Interviewer: The target is alkylphosphonate utilization operon protein PhnA: MSMCAHEWTAAESDAAQAEEQDAVIRDAVGNELQDGDTVTVIKDLKVKGSSTVIKVGTKAKGIRLLPDASDGHDIDCKLDGFGPMKLKSSVVKKA

The starting antibody Fv, numbered sequentially along each chain, is: VH: EVQLLESGGGLVQPGGSLRLSCAVSGISIINRAFNWVRQAPGKGLEWIGIIRLYGGTDYATWAKGRFTISRDNSKNTVYLQMNSLRAEDTAVYYCARRRRGPTGRTTIDLWGQGTLVTVSS VL: DIQMTQSPSSVSASVGDRVTITCQSSPSDGEILVSWYQQKPGKAPKLLIYEDSNLQSGVPSRFSGSGSGTDFTLTISSLQPEDFATYYCGGSDESSWAWTFGGGTKVEIK

In silico complex, binder last:
């Protein structure tokens, strides 16, 4: 029997299931975010229903976290130049 | 190792009630979401509902009013209360974790072994 | 809530064949993401693919998923004897926590 393959699969399964709590929200590089943080958009984002593009470098101050959002937009904010916006934490970096 | 273990199934008469338990081990249920899903003998999977991270619940339209999902954090356990049971509720009942993915959307990723509920006519 | 129409309902194939299973959702204003599950008789479902195309850890690479909009596909590139099972798509619209499964596809090995 292949003990390395079976042990690797079992260990991999355990490690994959020993993961972070869903309520912890992290930016694109793994920094934990909190209400009130300032974040910077790290890639161009299309605005749904608009031809407008949010450019990389755009900032939002005083963010509010939404960990229970079904669509994954876990940041509520006012984005410089665009007003109220919901963002994904995966496309921002903590300032 | 994370495990979900359903219990409380059995034989119940039409019109009766039953509470199923999903004991979770290996992780805390706090700040995590769990679904109930059922499967009638020889049939497909049918989503019942979810209890979300902070305790809100959502149900399939057919389940509203008869089925209630709850949790007890101190026992690390999720529950399904079933009322006004009918023959068509005969099924294996699964507890299943809802996992947040890389896009922030969620998927049903880990299932318990299931517990059989038989509603005799 | 969205509906998922899965096809075919069954397929009979030989070891080594390419098997394709499709799932079509009802229309939605929001983004639909689909997961794929394998279920063997007497066992709980097992996640294969999540968020349309991501392979779950420990799942063989012969399984792949694709799709966008309302049309989604699971492919088994070279069917193996252990792949005899029933397969389900399942998914959600981004605007809701609700979840919907397709009707299932039974894969039978000739």
């Amino acid at each position: 029997m292949s003990m390395c393959a079976h042990e690797w699969t079992a260990a991999e399964s355990d490690a994959a299931q020993a993961e972070e709590q869903d309520a912890v929200i992290r930016d694109a590089v793994g920094n934990e975010l909190q209400d009130g943080d300032t974040v910077t958009v790290i890639k161009d984002l299309k605005v749904k229903g608009s031809s407008t593009v949010i450019k990389v470098g755009t900032k939002a101050k005083g963010i509010r976290l939404l960990p229970d959002a079904s669509d994954g937009h876990d940041i509520d904010c006012k984005l410089d130049g665009f007003g109220p916006m919901k963002l994904k934490s995966s496309v921002v970096k903590k300032a | 190792e994370v495990q979900l273990l359903e219990s409380g199934g059995g034989l119940v008469q039409p019109g009766g009630s039953l509470r199923l338990s999903c004991a979770v081990s290996g992780i805390s249920i706090i700040n995590r979401a769990f679904n109930w899903v059922r499967q009638a003998p020889g049939k497909g999977l049918e989503w019942i509902g979810i209890i979300r991270l902070y305790g809100g619940t959502d149900y399939a339209t057919w389940a509203k009013g008869r089925f209630t999902i709850s949790r007890d954090n101190s026992k690390n356990t999720v529950y399904l209360q079933m009322n006004s049971l009918r023959a068509e509720d005969t099924a294996v009942y699964y507890c299943a974790r809802r996992r947040r993915g890389p896009t922030g959307r969620t998927t049903i990723d880990l299932w318990g072994q299931g517990t059989l509920v038989t509603v005799s006519s | 809530d969205i509906q998922m129409t899965q096809s075919p309902s069954s397929v009979s194939a030989s070891v080594g064949d390419r098997v394709t299973i499709t799932c079509q959702s009802s229309p939605s204003d929001g983004e639909i993401l689909v997961s794929w599950y394998q279920q063997k008789p007497g066992k709980a479902p097992k996640l294969l693919i999540y968020e349309d195309s991501n392979l779950q850890s420990g799942v063989p690479s012969r399984f792949s998923g694709s799709g966008s909009g309302t049309d989604f596909t699971l492919t088994i590139s070279s069917l193996q004897p252990e792949d005899f099972a029933t397969y389900y798509c399942g998914g959600s619209d981004e605007s809701s926590w609700a979840w919907t499964f397709g009707g299932g596809t039974k894969v039978e090995i000739k």

Designer: All structures and binding effects here are computed estimates, untested by experiment.

Interviewer: How do heavy leucine 53 to tyrosine and light tryptophan 97 to isoleucine affect the thermodynamic favourability of binding?

Designer: It is predicted to fall sharply, so the start remains the working design. Heavy Leu53 rests against target Asp22 and Ala23, while light Trp97 covers target Asp68, Ala69 and Ser70. The variant has no reliable pose. Crowding one loop or losing a broad ring against the other could be responsible.

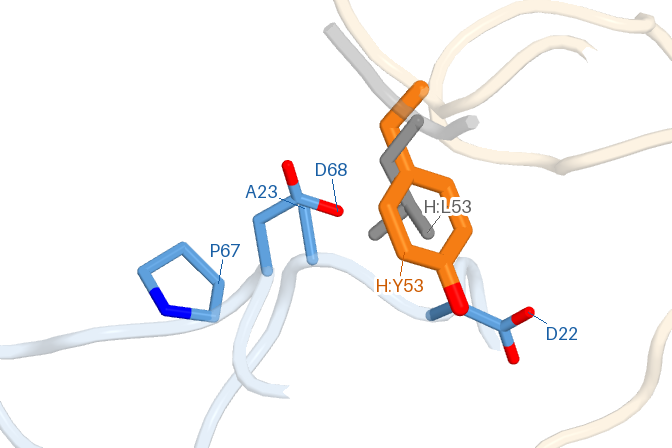
Heavy leucine 53 to tyrosine is overlaid on the earlier pose, old side chain gray and new orange, with target Asp22, Ala23, Pro67 and Asp68 blue. Throughout, dashed lines are the polar contacts of just the one model drawn; the text follows the consensus of the predictions, so the two can differ.

Interviewer: Would heavy proline 102 to leucine, heavy threonine 103 to aspartate and light asparagine 54 to lysine outcompete the working design?

Designer: No, that variant is expected to lose badly, and its placement is uncertain. Heavy Pro102 grazes target Ser90, heavy Thr103 grazes target Gly72 and Lys88, and light Asn54 has no lasting contact. Proline's rigidity may matter, or an added carboxylate may suit this acidic site poorly.

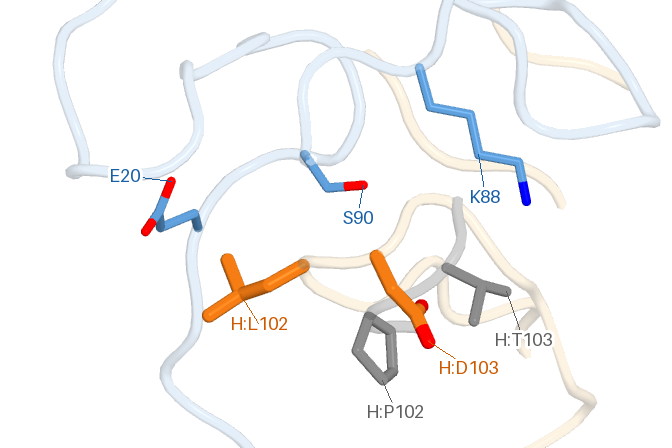
Heavy proline 102 to leucine and threonine 103 to aspartate are overlaid near target Glu20, Lys88 and Ser90.

Interviewer: Does heavy proline 102 to leucine, with light aspartate 29 to valine, glutamate 94 to aspartate and serine 95 to aspartate, make the binder stickier?

Designer: No, it is modelled as less sticky, without a dependable pose. Light Glu94 hydrogen-bonds with target Ser70 and Asp71 and lies against the latter; the other three only skim the target. Short acidic side chains beside target Asp71 may be repelled.

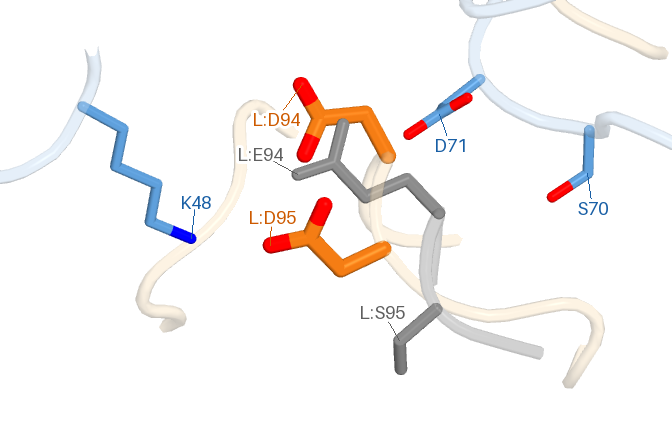
Light glutamate 94 to aspartate and serine 95 to aspartate appear with target Lys48, Ser70 and Asp71.

Interviewer: What do heavy isoleucine 27 to valine and light glycine 30 to asparagine do to binding favourability?

Designer: It goes down in the prediction. The pose shifts, but neither position holds a steady target contact before or after, so the contacts don't explain the loss.

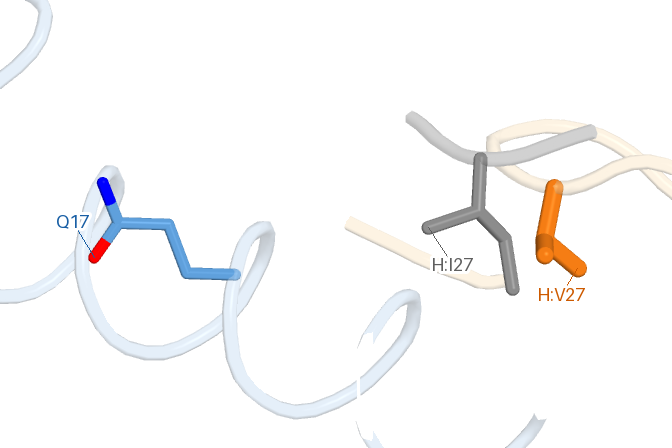
Heavy isoleucine 27 to valine appears with target Gln17.

Interviewer: Would a variant with heavy glycine 104 to histidine, heavy arginine 105 to leucine and light tryptophan 97 to threonine win the target?

Designer: No, it is predicted to lose heavily. Heavy Gly104 brushes target Gly72, heavy Arg105 lies against target Asp71, and light Trp97 covers the same loop. No clear pose emerges, perhaps because that acidic loop loses both a positive neighbour and an aromatic surface.

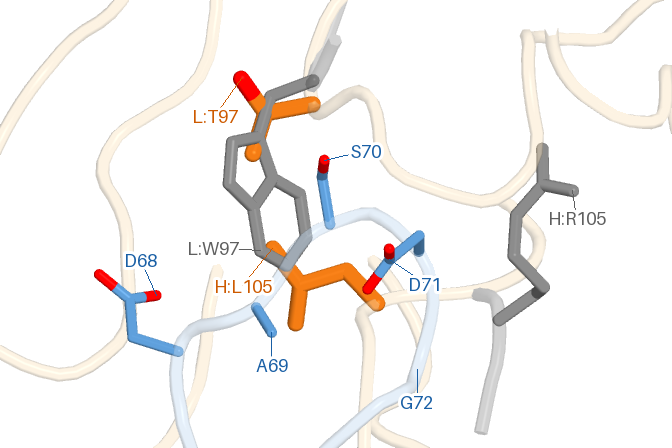
Light tryptophan 97 to threonine and heavy arginine 105 to leucine are overlaid beside target Asp68 through Gly72.

Interviewer: Is the binder stickier with heavy arginine 52 to tyrosine and aspartate 109 to asparagine?

Designer: No, it is computed to be far less sticky, with no trustworthy placement. Heavy Arg52 forms a salt bridge with target Asp68, which neutral tyrosine cannot replace. That seems the likelier cause, although heavy Asp109, without steady target contact, could matter indirectly.

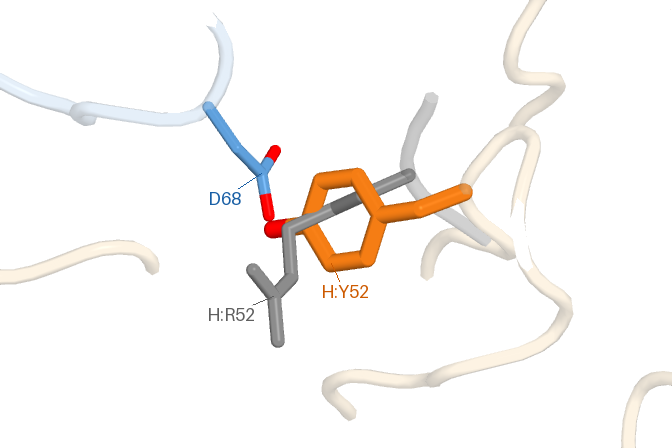
Heavy arginine 52 to tyrosine is overlaid beside target Asp68.

Interviewer: How does favourability respond to heavy asparagine 31 to lysine, arginine 100 to lysine and glycine 104 to phenylalanine?

Designer: It is predicted to stay about the same, so none is kept. In a shifted pose, heavy Phe104 spreads across target Gly72, Asp74 and Lys88 through Ser90, where glycine hardly reached. However, heavy Lys100 holds target Asp22 without arginine's salt bridge to Asp74. Heavy Lys31 meets target Gln21, giving up a backbone bond with Asp22 and contact with Ala23. Gains and losses may cancel.

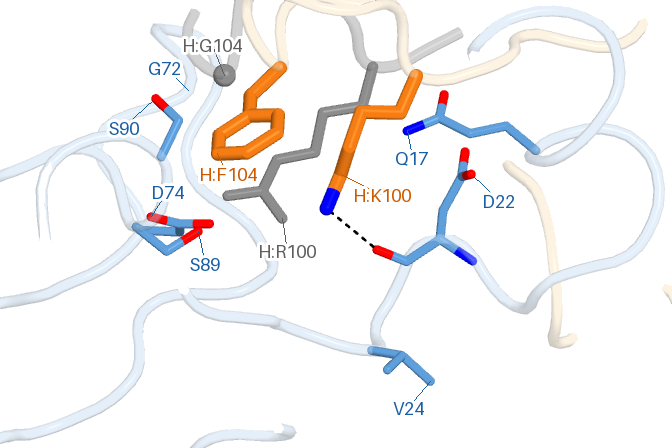
Heavy arginine 100 to lysine and glycine 104 to phenylalanine appear with target Asp22, Gly72, Asp74, Ser89 and Ser90.

Interviewer: Would heavy arginine 32 to tyrosine, arginine 98 to valine and arginine 100 to glutamine, plus light serine 95 to glycine, beat the working design?

Designer: No, the variant is expected to trail far behind, its pose unresolved. Heavy Arg32 bonds to the backbone of target Glu19, and heavy Arg100 engages target Asp22 and Asp74. The other two make marginal contact. Removing three positive charges plausibly weakens attraction to this acidic surface.

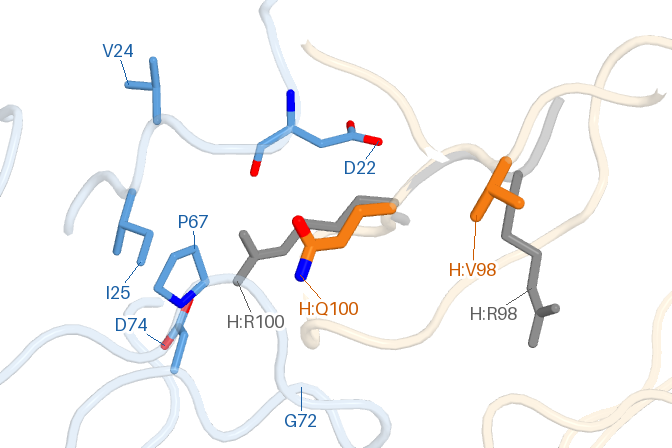
Heavy arginine 100 to glutamine and arginine 98 to valine are overlaid near target Asp22, Val24 and Asp74.

Interviewer: Do heavy asparagine 31 to tyrosine, light glycine 30 to glutamate and light tryptophan 97 to phenylalanine add stickiness?

Designer: No, predicted stickiness drops steeply. Heavy Asn31 bonds backbone to backbone with target Asp22, a close approach that tyrosine might disturb. Light Phe97 offers the target's Asp68 loop a smaller ring, and light Glu30 adds negative charge at a previously noncontacting position. Without a credible pose, these remain guesses.

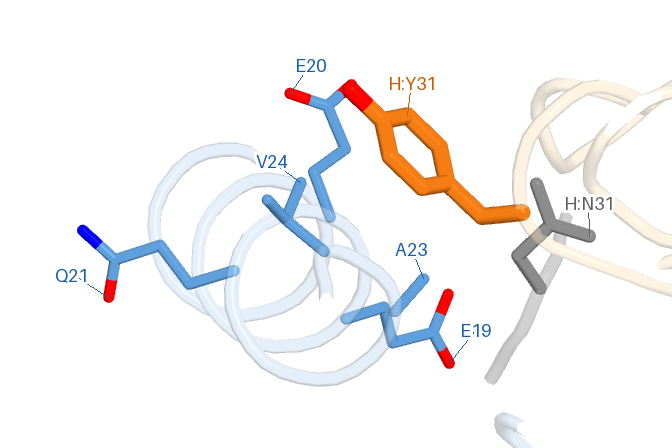
Heavy asparagine 31 to tyrosine appears with target Glu19, Glu20, Gln21 and Ala23.

Interviewer: How is favourability affected by heavy isoleucine 30 to threonine and leucine 53 to isoleucine?

Designer: It is predicted to rise, and this becomes the working design. Heavy Ile30 only grazed target Gln21, whereas Thr30 makes a backbone hydrogen bond to it. Heavy position 53 moves its contacts from target Asp22 and Ala23 to Pro67 and Asp68. Isoleucine branches nearer the backbone, which may fit the proline ring well, but neither substitution can be credited alone.

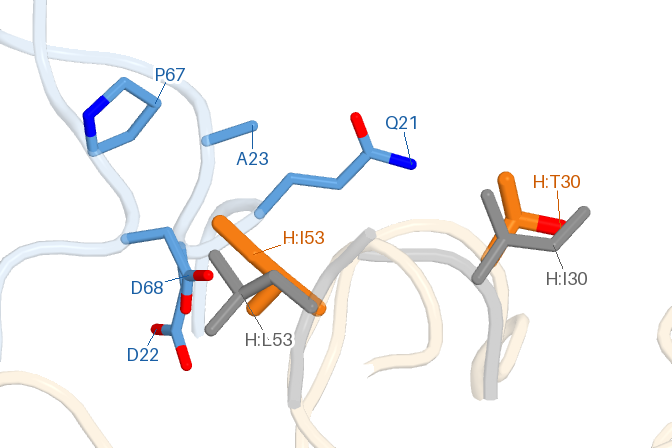
Heavy leucine 53 to isoleucine and isoleucine 30 to threonine appear with target Gln21, Asp22, Ala23, Pro67 and Asp68.

Interviewer: Would heavy arginine 32 to proline, tyrosine 54 to glycine, arginine 100 to tyrosine and glycine 104 to serine outcompete that design?

Designer: No, the prediction is a heavy loss with no settled pose. Heavy Arg32 lies against target Gln21, heavy Tyr54 covers target Pro67 and Asp68, and heavy Arg100 now hydrogen-bonds to target Asp22 and Pro67. Losing two charges and the ring at 54 probably matters more than replacing the lightly engaged heavy Gly104.

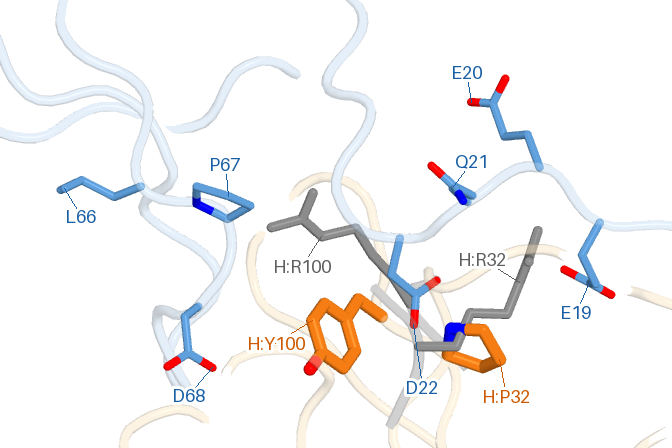
Heavy arginine 100 to tyrosine and arginine 32 to proline are overlaid near target Gln21, Asp22 and Pro67.

Interviewer: Does the binder get stickier with heavy asparagine 31 to glycine, tyrosine 54 to phenylalanine, arginine 100 to lysine and glycine 104 to threonine?

Designer: Yes, it is modelled as stickier, and all four are carried forward. Heavy Gly31 trades contact with target Ala23 for the backbone bond with Asp22, which the working design had lost. Heavy Phe54 keeps target Pro67 and Asp68 and adds Ala23. Heavy Lys100 retains target Asp22 and bonds to the backbone of Val24 instead of Pro67. Heavy Thr104 now sits against target Gly72 and bonds to its backbone.

The pose shifts, and heavy Arg105 loses a bond to target Ser70. A closer fit along the target's backbone may outweigh that loss.

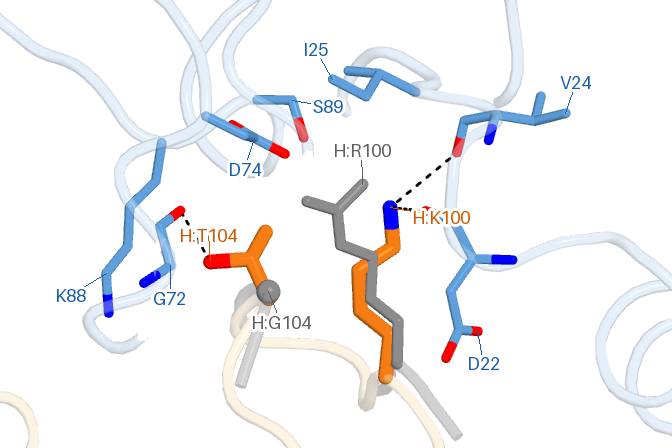
Heavy arginine 100 to lysine and glycine 104 to threonine appear with target Asp22, Val24, Gly72 and Asp74.

Interviewer: What happens to favourability with heavy isoleucine 53 to methionine, phenylalanine 54 to tyrosine and proline 102 to leucine?

Designer: It is computed to drop greatly, leaving the pose uncertain. Heavy Ile53 and Phe54 both nestle against target Ala23, Pro67 and Asp68, and flexible methionine may fit less snugly. Tyrosine was accommodated earlier, so it is harder to blame. Heavy Pro102 scarcely meets target Ser90, but its replacement again accompanies a loss, suggesting a role in loop shape.

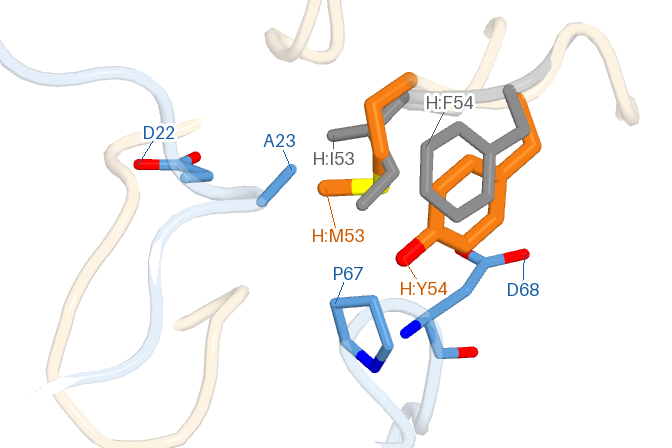
Heavy phenylalanine 54 to tyrosine and isoleucine 53 to methionine are overlaid near target Ala23, Pro67 and Asp68.

Interviewer: Would heavy arginine 52 to tyrosine, heavy phenylalanine 54 to tryptophan and light glutamate 31 to lysine compete better for the target?

Designer: No, they are expected to compete far worse, with no convincing pose. The salt bridge to target Asp68 again loses its arginine. Tryptophan may crowd the patch around target Pro67, and light Glu31 skims target Lys88, so reversing its charge could cause repulsion.

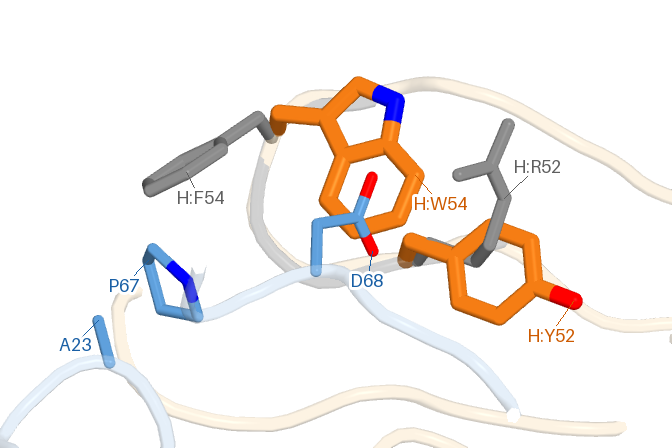
Heavy phenylalanine 54 to tryptophan and arginine 52 to tyrosine are overlaid near target Ala23, Pro67 and Asp68.

Interviewer: Is a variant with heavy arginine 52 to histidine, threonine 104 to glutamine and arginine 105 to leucine, plus light tryptophan 97 to valine, stickier?

Designer: No, it is predicted to be much less sticky and cannot be placed reliably. The four original residues together grip target Asp68 through Gly72. Mostly neutral histidine and nonpolar leucine probably complement those aspartates poorly, while valine offers far less surface than tryptophan.

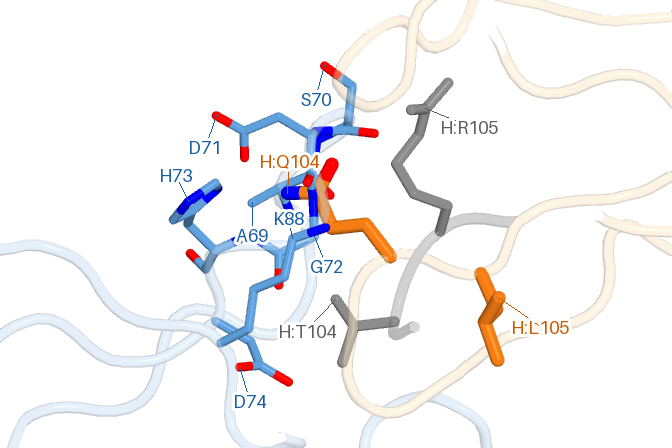
Heavy threonine 104 to glutamine and arginine 105 to leucine are overlaid near target Ser70, Asp71 and Gly72.

Interviewer: How do heavy glycine 31 to leucine, heavy arginine 105 to lysine and light aspartate 29 to tyrosine change favourability?

Designer: It falls a long way in the prediction, and no firm pose appears. Leucine might obstruct heavy Gly31's backbone bond with target Asp22. Lysine keeps the charge but lacks arginine's flat end for lying against target Asp71. Light Asp29 only brushes target Lys48. The effects cannot be separated.

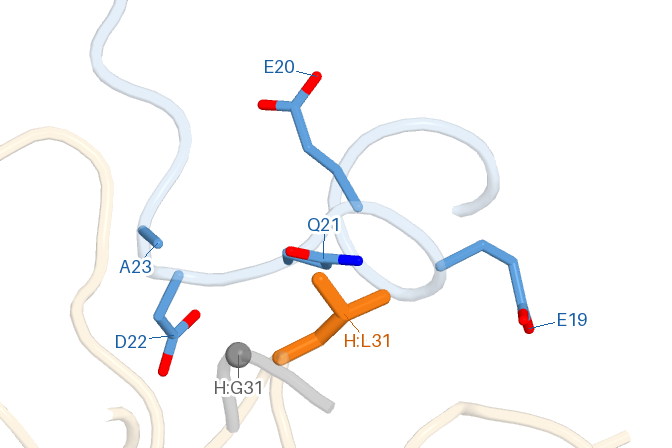
Heavy glycine 31 to leucine is overlaid beside target Glu19 through Ala23.

Interviewer: Would heavy lysine 100 to arginine, with light aspartate 29 to asparagine and tyrosine 50 to glutamine, outcompete the working design?

Designer: Yes, it is predicted to, and all three are kept. Their own contacts don't explain why: heavy Arg100 holds target Asp22 and Val24 as lysine did, light Asn29 still grazes target Lys48, and light framework position 50 has no steady contact either way. Elsewhere, target Glu19 gains contact with heavy Val2 and a salt bridge with heavy Arg99. Those additions, and one less negative charge, may help.

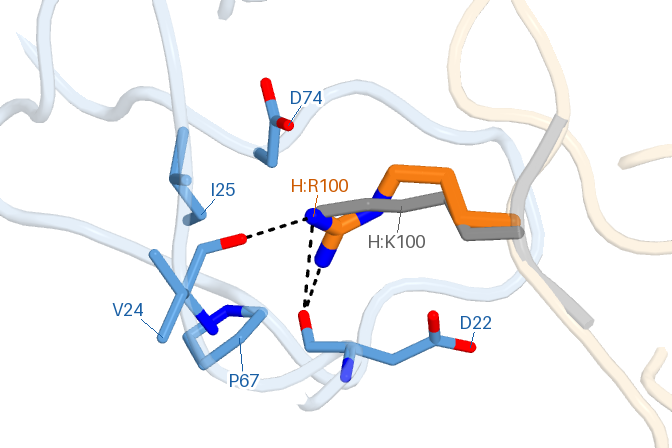
Heavy lysine 100 to arginine appears with target Asp22, Val24, Pro67 and Asp74.

Interviewer: Which design is best overall?

Designer: That last variant: VH: EVQLLESGGGLVQPGGSLRLSCAVSGISITGRAFNWVRQAPGKGLEWIGIIRIFGGTDYATWAKGRFTISRDNSKNTVYLQMNSLRAEDTAVYYCARRRRGPTTRTTIDLWGQGTLVTVSS VL: DIQMTQSPSSVSASVGDRVTITCQSSPSNGEILVSWYQQKPGKAPKLLIQEDSNLQSGVPSRFSGSGSGTDFTLTISSLQPEDFATYYCGGSDESSWAWTFGGGTKVEIK

It differs from the start by heavy Thr30, Gly31, Ile53, Phe54 and Thr104, and light Asn29 and Gln50. It is predicted to bind far better, with moderate confidence in the modelled interface.

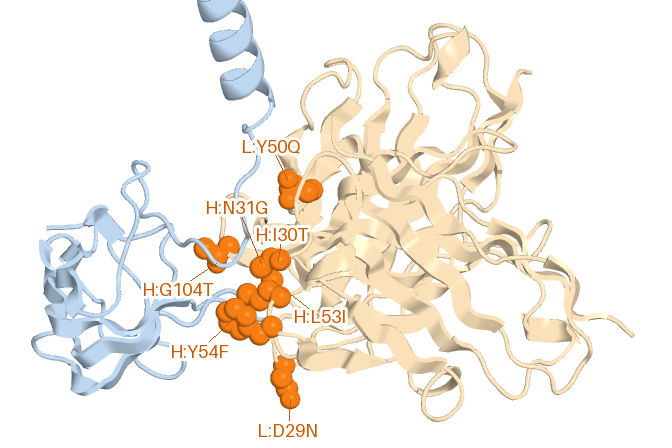
The whole final complex shows the target pale blue and the binder pale orange, with side chains that differ from the start as orange spheres.

Interviewer: What does this target want from a binder?

Designer: The predictions favour positive side chains facing its two acidic loops: heavy Arg52 at target Asp68, heavy Arg97 and Arg99 at target Glu19, heavy Arg32 near target Gln21, and heavy Arg105 at target Asp71. Heavy position 100 accommodates arginine or lysine against target Asp22.

They also favour heavy Ile53 and Phe54 over target Ala23 and Pro67, and light Trp97 across target Asp68 through Ser70. Heavy Thr30, Gly31 and Thr104 and light Glu94 supply hydrogen bonds involving the backbone.

They disfavour neutral replacements for the interface arginines, smaller residues at light Trp97, leucine or tyrosine at heavy 31, and leucine for heavy Pro102. Because every variant combines substitutions, each single-position preference remains an inference.